# Substitutions in a nanobody against the pEK499-p136 HEPN domain-containing protein

The target was the pEK499-p136 HEPN domain-containing protein from Betaproteobacteria.

Target sequence: MKRPAQRGLPDQPGAFARQFVLDRLAGFEKDMGICLTPAPSKTRAGPTHAYFPALAACCGTLEYLSALYRGRINGVGWPDVARWAVRYLPQPDYGEDAVRVLVDAFRNAVAHRGIATGVWVDRNPGPDHGRRLTWKVLADSRRPSVRIVSEEGKLQSDPPWPCAYTHRVHIHLKSMSVDIREGAVQYAEDLLRETQLSDRFYGCMRQLYPQ

Starting nanobody (numbered sequentially, not by an antibody scheme): QVQLVESGGGPVEAGGSLRLSCAASGRTDSIIAMAWFRQAPGKEREFLSVLYFAVGFISIADSVKGRFTMSRDPAKITVYLQMNGLKPEDTAVYYCAARTKYPPLKYGNPGAYDDWGQGTQVTVSS

Folding the sequences together gives this model.
């Protein structure tokens, strides 16, 4: 079978795919640097950061890489991110539970724009059903980068009424940024060497840049 | 491309402290991360710490965690390794390294770094 004369592919498809990912990774790194550069605060004793834009950049990048990895841009869910994370992120740090909470709860946090924290009620069937999660997002280098901790309490100063939580999601943005960067570099190298990954990448490219 | 100059090594008694410095010059805008390694006679280079400049990520190797800390000068491309509670087994040549590219290697691997300093000797006496 003769493929159409590479009409839908560049001359070196693996090398182009590798460089495409590295270029987007460079953009992600720049965005994170901006968000996590300490700034003086007139109302706080220490520096301040753009914590939720940084988390949004992390989650968006993971979803994008997972879409490229599966070969389809639309409809990325937490299982797609989990499959990418199994191969490219530290385990068990980015296990299915951590990934599911990031993906599902992240959308809820974005929908409440302007709220620094809130409580997300886990409606997934099973042993975790009904847990009430709140965020603790830090611009630091601790590991594991994403950690769900059993911690009962109430949010009292931010909400209009006391709001109970049973768990806290700790996010360590500096280490999460490096985890994503290192994983994406390995994914980019695999695009160079693995035809199946490259083929799926070009499945996404045809959706993003229709011919 | 990037030149790295270490300083601050020398002899020290067990339990003492030293502060190593590494000043970068040349194409310093290309530096992604800087790291400290050490090499004892007859051994391979051992990762000690890394700092990524864009986000300020710092990692310290478990073998020296609690005793060694890494920091940077906010005004220059200079990193420091503060070494406390020094032991005779810390005797080694200490190297500064810079990562300016993305090879498919983790930051604890010496191969991830493309520019290296000359090294500075640290000798810890009993």
């Amino acid at each position: 079978m003769k493929r159409p004369a590479q009409r839908g592919l560049p001359d070196q498809p693996g090398a182009f795919a590798r460089q495409f990912v590295l270029d987007r990774l460079a953009g992600f790194e720049k965005d994170m640097g901006i968000c996590l550069t300490p700034a003086p605060s007139k109302t706080r004793a220490g520096p301040t950061h753009a914590y939720f834009p940084a988390l949004a950049a992390c989650c968006g990048t993971l979803e994008y890489l997972s879409a490229l990895y599966r070969g389809r841009i639309n409809g990325v869910g937490w299982p797609d991110v989990a499959r990418w994370a199994v191969r490219y992120l530290p385990q068990p740090d980015y296990g299915e539970d951590a990934v599911r909470v990031l993906v599902d709860a992240f959308r809820n946090a974005v929908a409440h724009r302007g709220i620094a924290t809130g409580v997300w009620v886990d409606r997934n069937p099973g042993p975790d059903h009904g847990r009430r999660l709140t965020w603790k997002v830090l611009a630091d280098s601790r590991r594991p980068s994403v950690r769900i901790v059993s911690e009962e309490g109430k949010l009292q100063s931010d909400p209009p009424w006391p709001c109970a939580y049973t768990h806290r999601v700790h996010i360590h943005l500096k280490s999460m940024s490096v985890d994503i960067r290192e994983g994406a570099v390995q994914y980019a190298e695999d695009l160079l060497r693995e035809t199946q990954l490259s083929d799926r990448f070009y499945g996404c490219m045809r959706q993003l840049y229709p011919q | 491309q990037v030149q790295l100059v270490e300083s601050g090594g020398g002899p020290v008694e067990a339990g003492g402290s030293l502060r190593l410095s590494c000043a970068a010059s040349g194409r310093t805008d290309s530096i992604i991360a800087m790291a400290w390694f050490r090499q004892a006679p007859g051994k391979e280079r051992e990762f000690l710490s890394v700092l990524y400049f864009a986000v300020g990520f710092i990692s310290i190797a478990d073998s020296v965690k609690g005793r060694f800390t890494m920091s940077r000068d906010p005004a220059k491309i200079t990193v420091y390794l503060q070494m406390n509670g020094l032991k005779p087994e810390d005797t080694a040549v200490y190297y500064c390294a810079a990562r300016t590219k993305y090879p498919p290697l983790k930051y604890g691997n010496p191969g991830a770094y493309d520019d290296w300093g000359q090294g500075t000797q640290v000798t810890v006496s009993s």

The structures and binding effects here are all model predictions, so experiments might show something different.

## Design 1: G56→N

The first design examined G56→N in the binder's CDR2, and predicted binding was diminished by it. The glycine had only grazed target S141 and K174, and with asparagine there the nanobody could not be placed reliably on the target. Glycine fits tight spaces and allows backbone angles that other residues find costly, so a side chain may have crowded the interface or strained the loop. The starting sequence remained the running best.

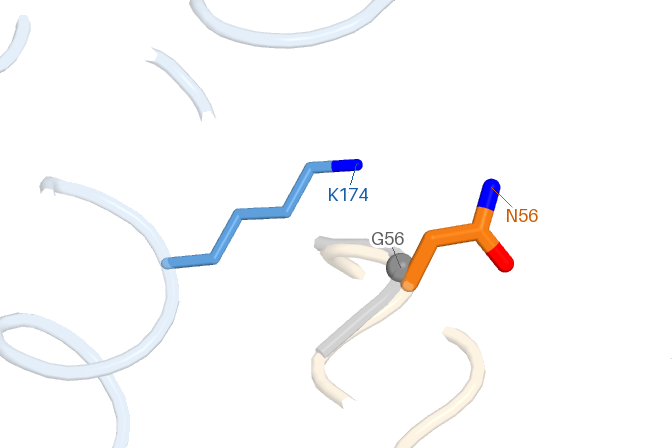
G56→N is shown near target K174, with the old residue in gray, the new side chain in orange and the target in blue. Here and below, any dashes link polar atoms that lie close in one sampled model; the description keeps to bonds found in a majority of the models.

## Design 2: Y102→I

With Y102→I in CDR3, modelled binding came out about equal to the running best. The tyrosine had hydrogen-bonded to target E29 and rested against target R181 and V185. Isoleucine gave up the hydrogen bond but kept the packing, and binder I32 in CDR1 picked up a contact with target R181. Nonpolar contact may therefore have made up for the missing polar one. The substitution was not kept.

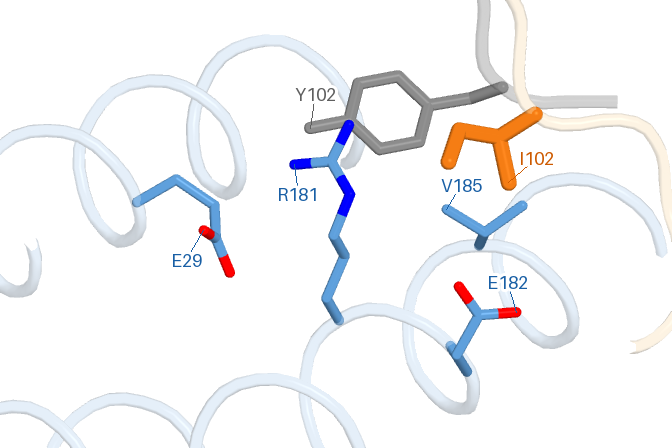
Y102→I is shown with target E29, R181, E182 and V185.

## Design 3: V55→I and T100→S

V55→I in CDR2 and T100→S in CDR3 were evaluated together, and this nanobody was predicted to bind more weakly than the running best. Binder V55 had sat against the hydrophobic target residues M32 and L36, while binder T100 had no consistent contact. The variant had no dependable binding geometry, and this design alone could not say which substitution was responsible. Both were set aside.

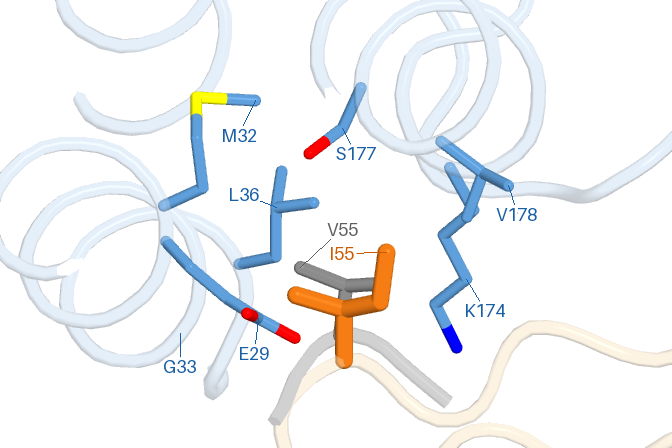
V55→I is shown among target residues including M32, G33, L36 and V178.

## Design 4: I58→F

Following I58→F in CDR2, computed binding to the target was reduced. Binder I58 had hydrogen-bonded through its backbone to S141, in a target loop. Phenylalanine has the same backbone groups, yet no convincing complex emerged. Perhaps the larger ring shifted that stretch of the binder out of line, since even a backbone contact depends on how the side chains around it fit. Isoleucine stayed.

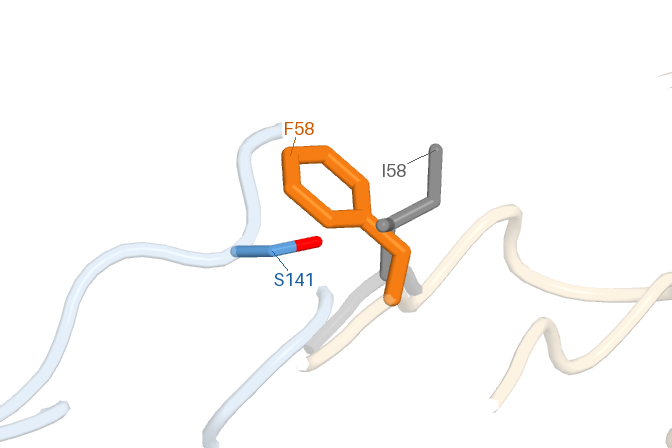
I58→F is shown beside target S141.

## Design 5: V55→I

Here V55→I was examined on its own, and it lowered predicted binding. Where valine had nestled against target M32 and L36, isoleucine left the nanobody's position uncertain. This substitution was thus enough to cause a loss without T100→S. Isoleucine is only a methylene group larger than valine and equally suited to nonpolar neighbors, which suggested that the site had little spare room. The running best did not change.

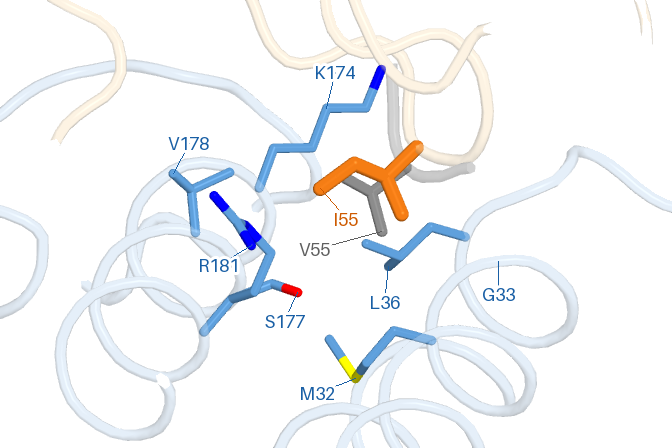
V55→I is shown with nearby target residues including M32, L36, K174 and S177.

## Design 6: F57→L and R99→K

With F57→L in CDR2 and R99→K in CDR3, predicted binding came out weaker than for the running best. Binder F57 had lain across target loop residues S141 and R143 and helix residues K174, S175 and V178. Binder R99 had formed a salt bridge with target E182.

The variant could not be positioned with confidence. Leucine may have covered that broad patch less well than a flat ring, or lysine may have held its charge in a less useful place, but the effects could not be separated. Neither substitution was carried forward.

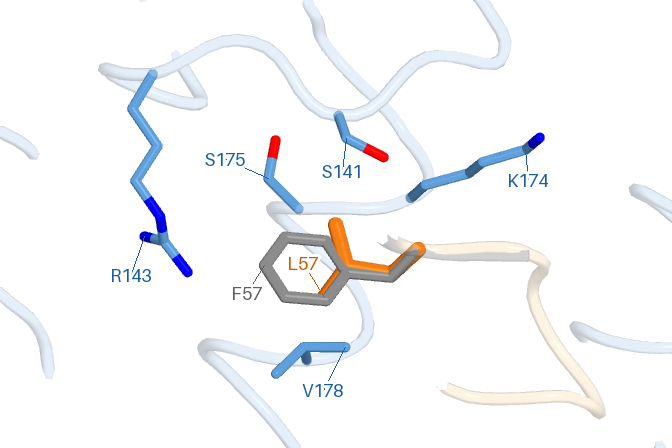
F57→L is shown with the variant laid onto the earlier design's pose, beside target S141, R143, K174, S175 and V178.

## Design 7: P103→R

P103→R in CDR3 was evaluated next, and this nanobody was predicted to bind more strongly than the running best. Proline and arginine alike only brushed target V185, and the arginine made no salt bridge. Over in CDR2, binder V55 gained a contact with target S177. The local contacts did not explain the improvement, although replacing a rigid proline might have let the binder settle differently. This became the running best.

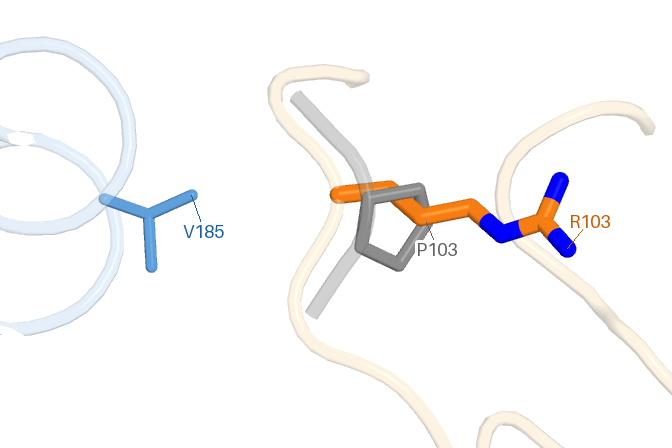
P103→R is shown next to target V185.

## Design 8: A54→L and T100→S

Following A54→L in CDR2 and T100→S in CDR3, modelled binding was greatly enhanced. Binder A54 had scarcely reached target E29 and G33, whereas the longer leucine packed against E29. Binder position 100 had no lasting contact as either threonine or serine, and binder V55 lost its contact with target S177.

Glutamate has a nonpolar stretch below its charged tip, and leucine could plausibly have filled a gap alongside it. Neither substitution was tested alone, however, so the credit belonged to the pair. Both joined P103→R in the running best.

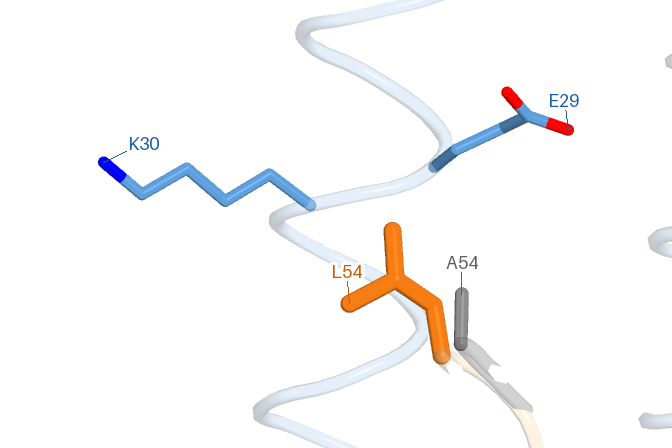
A54→L is shown with target E29 and K30.

## Design 9: Y52→F

This design examined Y52→F in CDR2, which diminished computed binding. The tyrosine had pressed against target V178 and R181 and hydrogen-bonded to target E182. Phenylalanine preserved the packing but, lacking the hydroxyl, lost the hydrogen bond. That pointed to a useful role for the hydroxyl in this version of the binder, and tyrosine was retained.

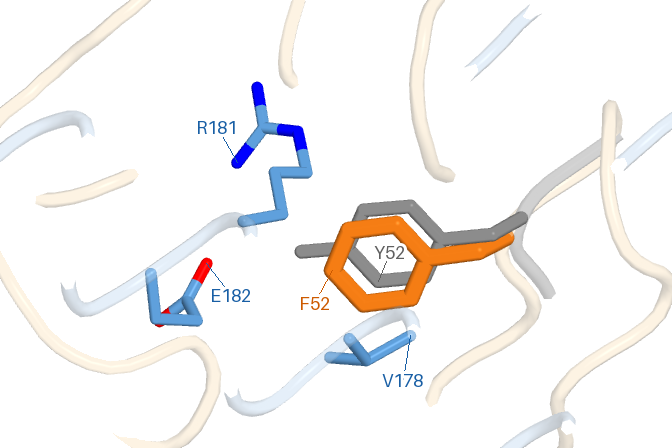
Y52→F is shown with target V178, R181 and E182.

## Design 10: Y52→S

With Y52→S, predicted binding came out far weaker than for the running best. No reliable arrangement replaced the tyrosine's contacts with target V178, R181 and E182. Serine has a hydroxyl, but was probably too short either to put it in the same place or to fill the space left by the ring. Set beside the smaller loss with phenylalanine, this suggested that the ring supplied much of the position's value. The substitution was dropped.

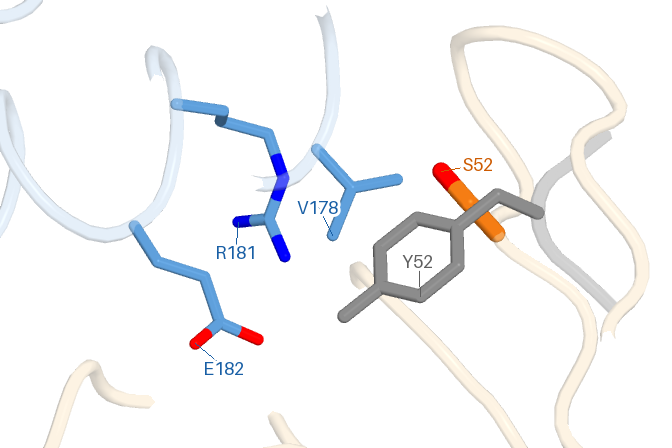
Y52→S is shown facing target V178, R181 and E182.

## Design 11: P104→S

When P104→S in CDR3 was evaluated, the nanobody was predicted to bind more weakly than the running best. Proline had lain along a target helix, touching V185, Q186 and E189, and serine kept only the contact with Q186. The loss could have come from the smaller packing surface, from a floppier loop without the proline ring, or from both. Proline stayed.

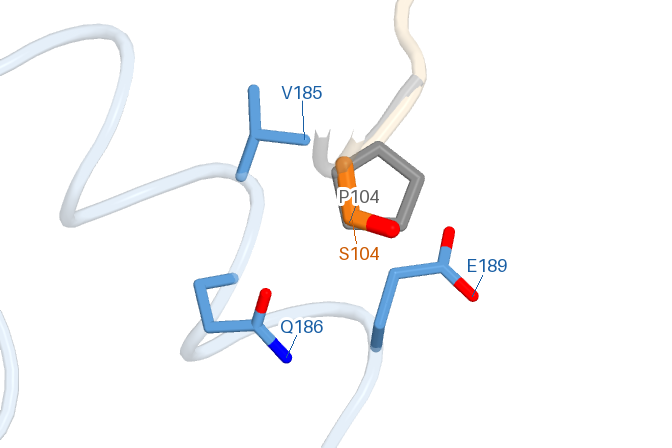
P104→S is shown with target V185, Q186 and E189.

## Design 12: R99→L

Following R99→L in CDR3, computed binding to the target was enhanced. Binder R99 had made a salt bridge with target E182, but its positive charge also sat close to that of target R181. Leucine made only glancing contact with R181, and binder K106 took over the salt bridge with target E182.

The likely benefit was relief from repulsion while the acidic residue still had a partner. A salt bridge is worth judging together with the other charges around it. R99→L was carried into the running best.

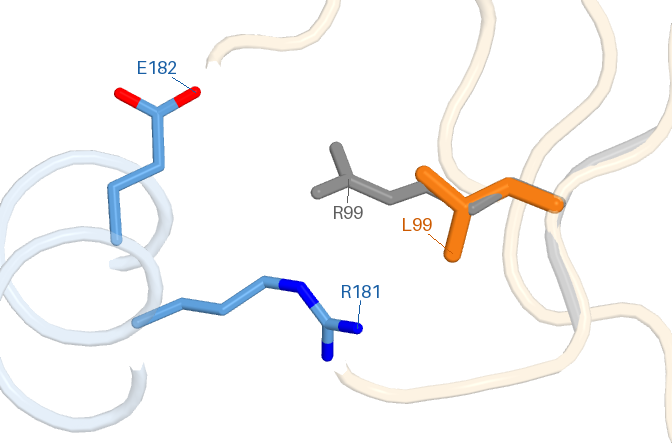
R99→L is shown beside target R181 and E182.

## Design 13: G108→D

Here G108→D in CDR3 was examined, and predicted binding was essentially unaffected. Neither glycine nor aspartate engaged the target consistently, which fitted a position lying outside the interface. Binder L54 lost a contact with target K30 that it had in the running best, at no evident cost. The substitution was not adopted.

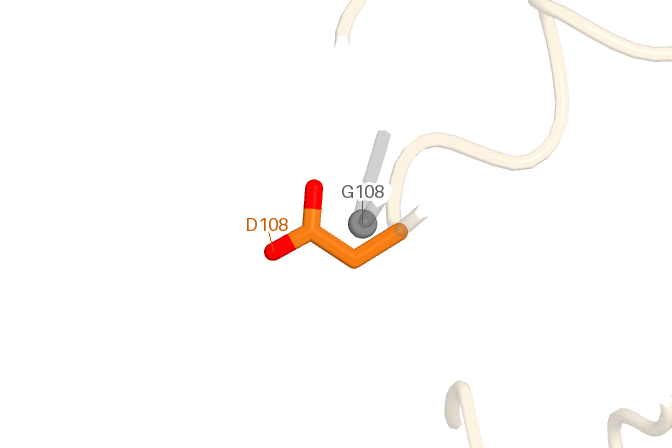
G108→D is shown with no target residue close enough to be drawn.

## Design 14: Y52→R

With Y52→R, modelled binding came out much weaker than for the running best. By this stage binder Y52 no longer showed its hydrogen bond to target E182, but it still leaned on target V178 and R181. The arginine variant found no well-defined placement. It probably suffered both from losing the ring and from bringing a positive charge up to target R181, in keeping with the reading of R99→L. Tyrosine was kept.

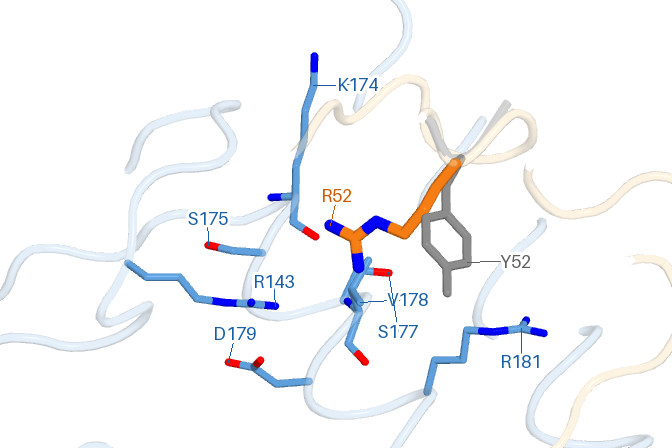
Y52→R is shown with the variant laid onto the earlier design's pose, among target residues including K174, V178, D179 and R181.

## Design 15: L54→K

L54→K in CDR2 was evaluated, and this binder was expected to bind more weakly than the running best. Leucine had rested on target E29 and K30. With lysine the nanobody was modelled in a different pose, where the new side chain met target W78 and E96. Although lysine could in principle pair with target E29, the neighboring K30 carries a like charge, and an uncharged side chain may have suited that mixed surface better. Leucine remained.

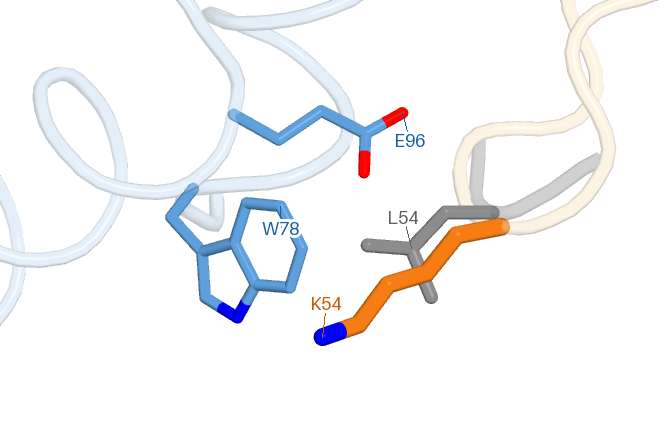
L54→K is shown with the old binder laid onto the new pose, near target W78 and E96.

## Design 16: Y107→K

Following Y107→K in CDR3, predicted binding was sharply reduced. The tyrosine had helped cover target V178, and without it the complex had no trustworthy geometry. A flexible, charged lysine was presumably a poor substitute for a ring against valine, and nearby target R143 may have added repulsion. The running best stood.

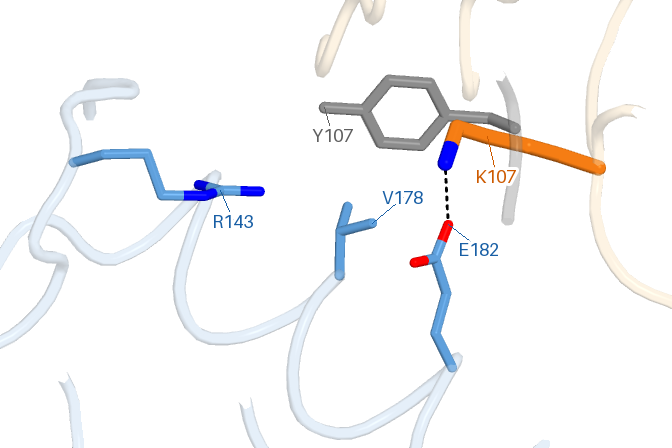
Y107→K is shown with target R143, V178 and E182.

## Design 17: Y102→W

This design examined Y102→W in CDR3, and computed binding was greatly diminished by it. In the running best, the tyrosine fitted against target L22, L25, R181 and V185 and hydrogen-bonded to target E29. Tryptophan touched target L25, A26, E29, R181 and V185, but lost L22 and the hydrogen bond.

Other residues shifted too. Binder I32 came away from target R181, binder Y52 gained a hydrogen bond to that arginine, and binder P104 traded target Q186 for V185. Isoleucine had lost the bond to target E29 harmlessly in an earlier background, so the bulk of tryptophan seemed the likelier problem. The substitution was rejected.

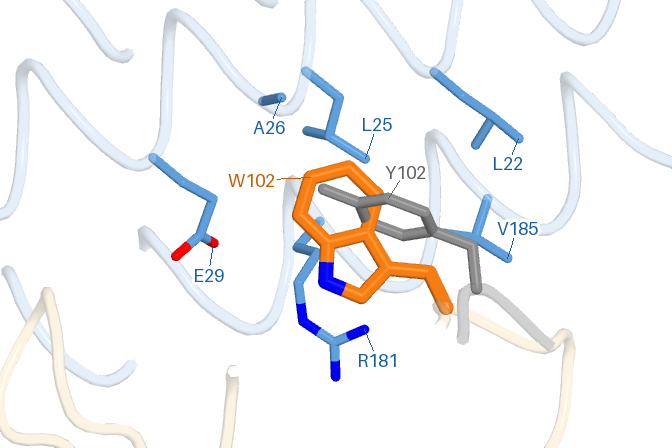
Y102→W is shown among target L22, L25, A26, E29, R181 and V185.

## The overall best and what the target favored

The overall best was design 12, which carried A54→L, R99→L, T100→S and P103→R. It was predicted to bind far better than the starting nanobody, and its interface was modelled with confidence.

Final sequence: QVQLVESGGGPVEAGGSLRLSCAASGRTDSIIAMAWFRQAPGKEREFLSVLYFLVGFISIADSVKGRFTMSRDPAKITVYLQMNGLKPEDTAVYYCAALSKYRPLKYGNPGAYDDWGQGTQVTVSS

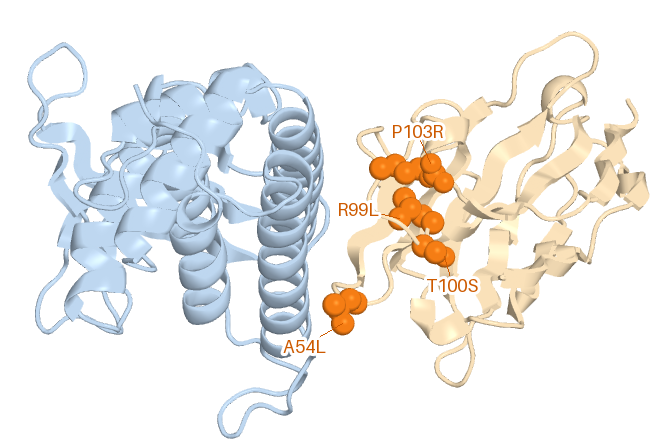
The whole final complex is shown with the target in pale blue, the binder in pale orange and the side chains that differ from the start as orange spheres.

The predictions favored aromatic cover around target V178, supplied by binder Y52, F57 and Y107. Tyrosine beat every replacement tried at 52 and 107, while the case for F57 was less direct because it was only changed as part of a pair. The rest of CDR2 appeared to need a close fit, with valine at 55 against target M32, glycine at 56, and isoleucine at 58 holding its backbone to target S141. Leucine was favored over lysine at binder position 54, against target E29 and K30, though its gain over alanine was shared with T100→S.

In CDR3, the predictions favored tyrosine at 102, with isoleucine comparable in the starting background, and proline at 104 against target Q186 and E189. Arginine at binder position 103 helped for reasons that stayed unclear. Near target R181 they preferred an uncharged leucine at binder position 99, leaving binder K106 to pair with target E182.

The changes to avoid, by these predictions, were extra bulk at binder positions 55, 56, 58 and 102, shrinking 52 or 104 to serine, and positive charge at 52, 54, 99 or 107, each of which lay near a basic residue of the target.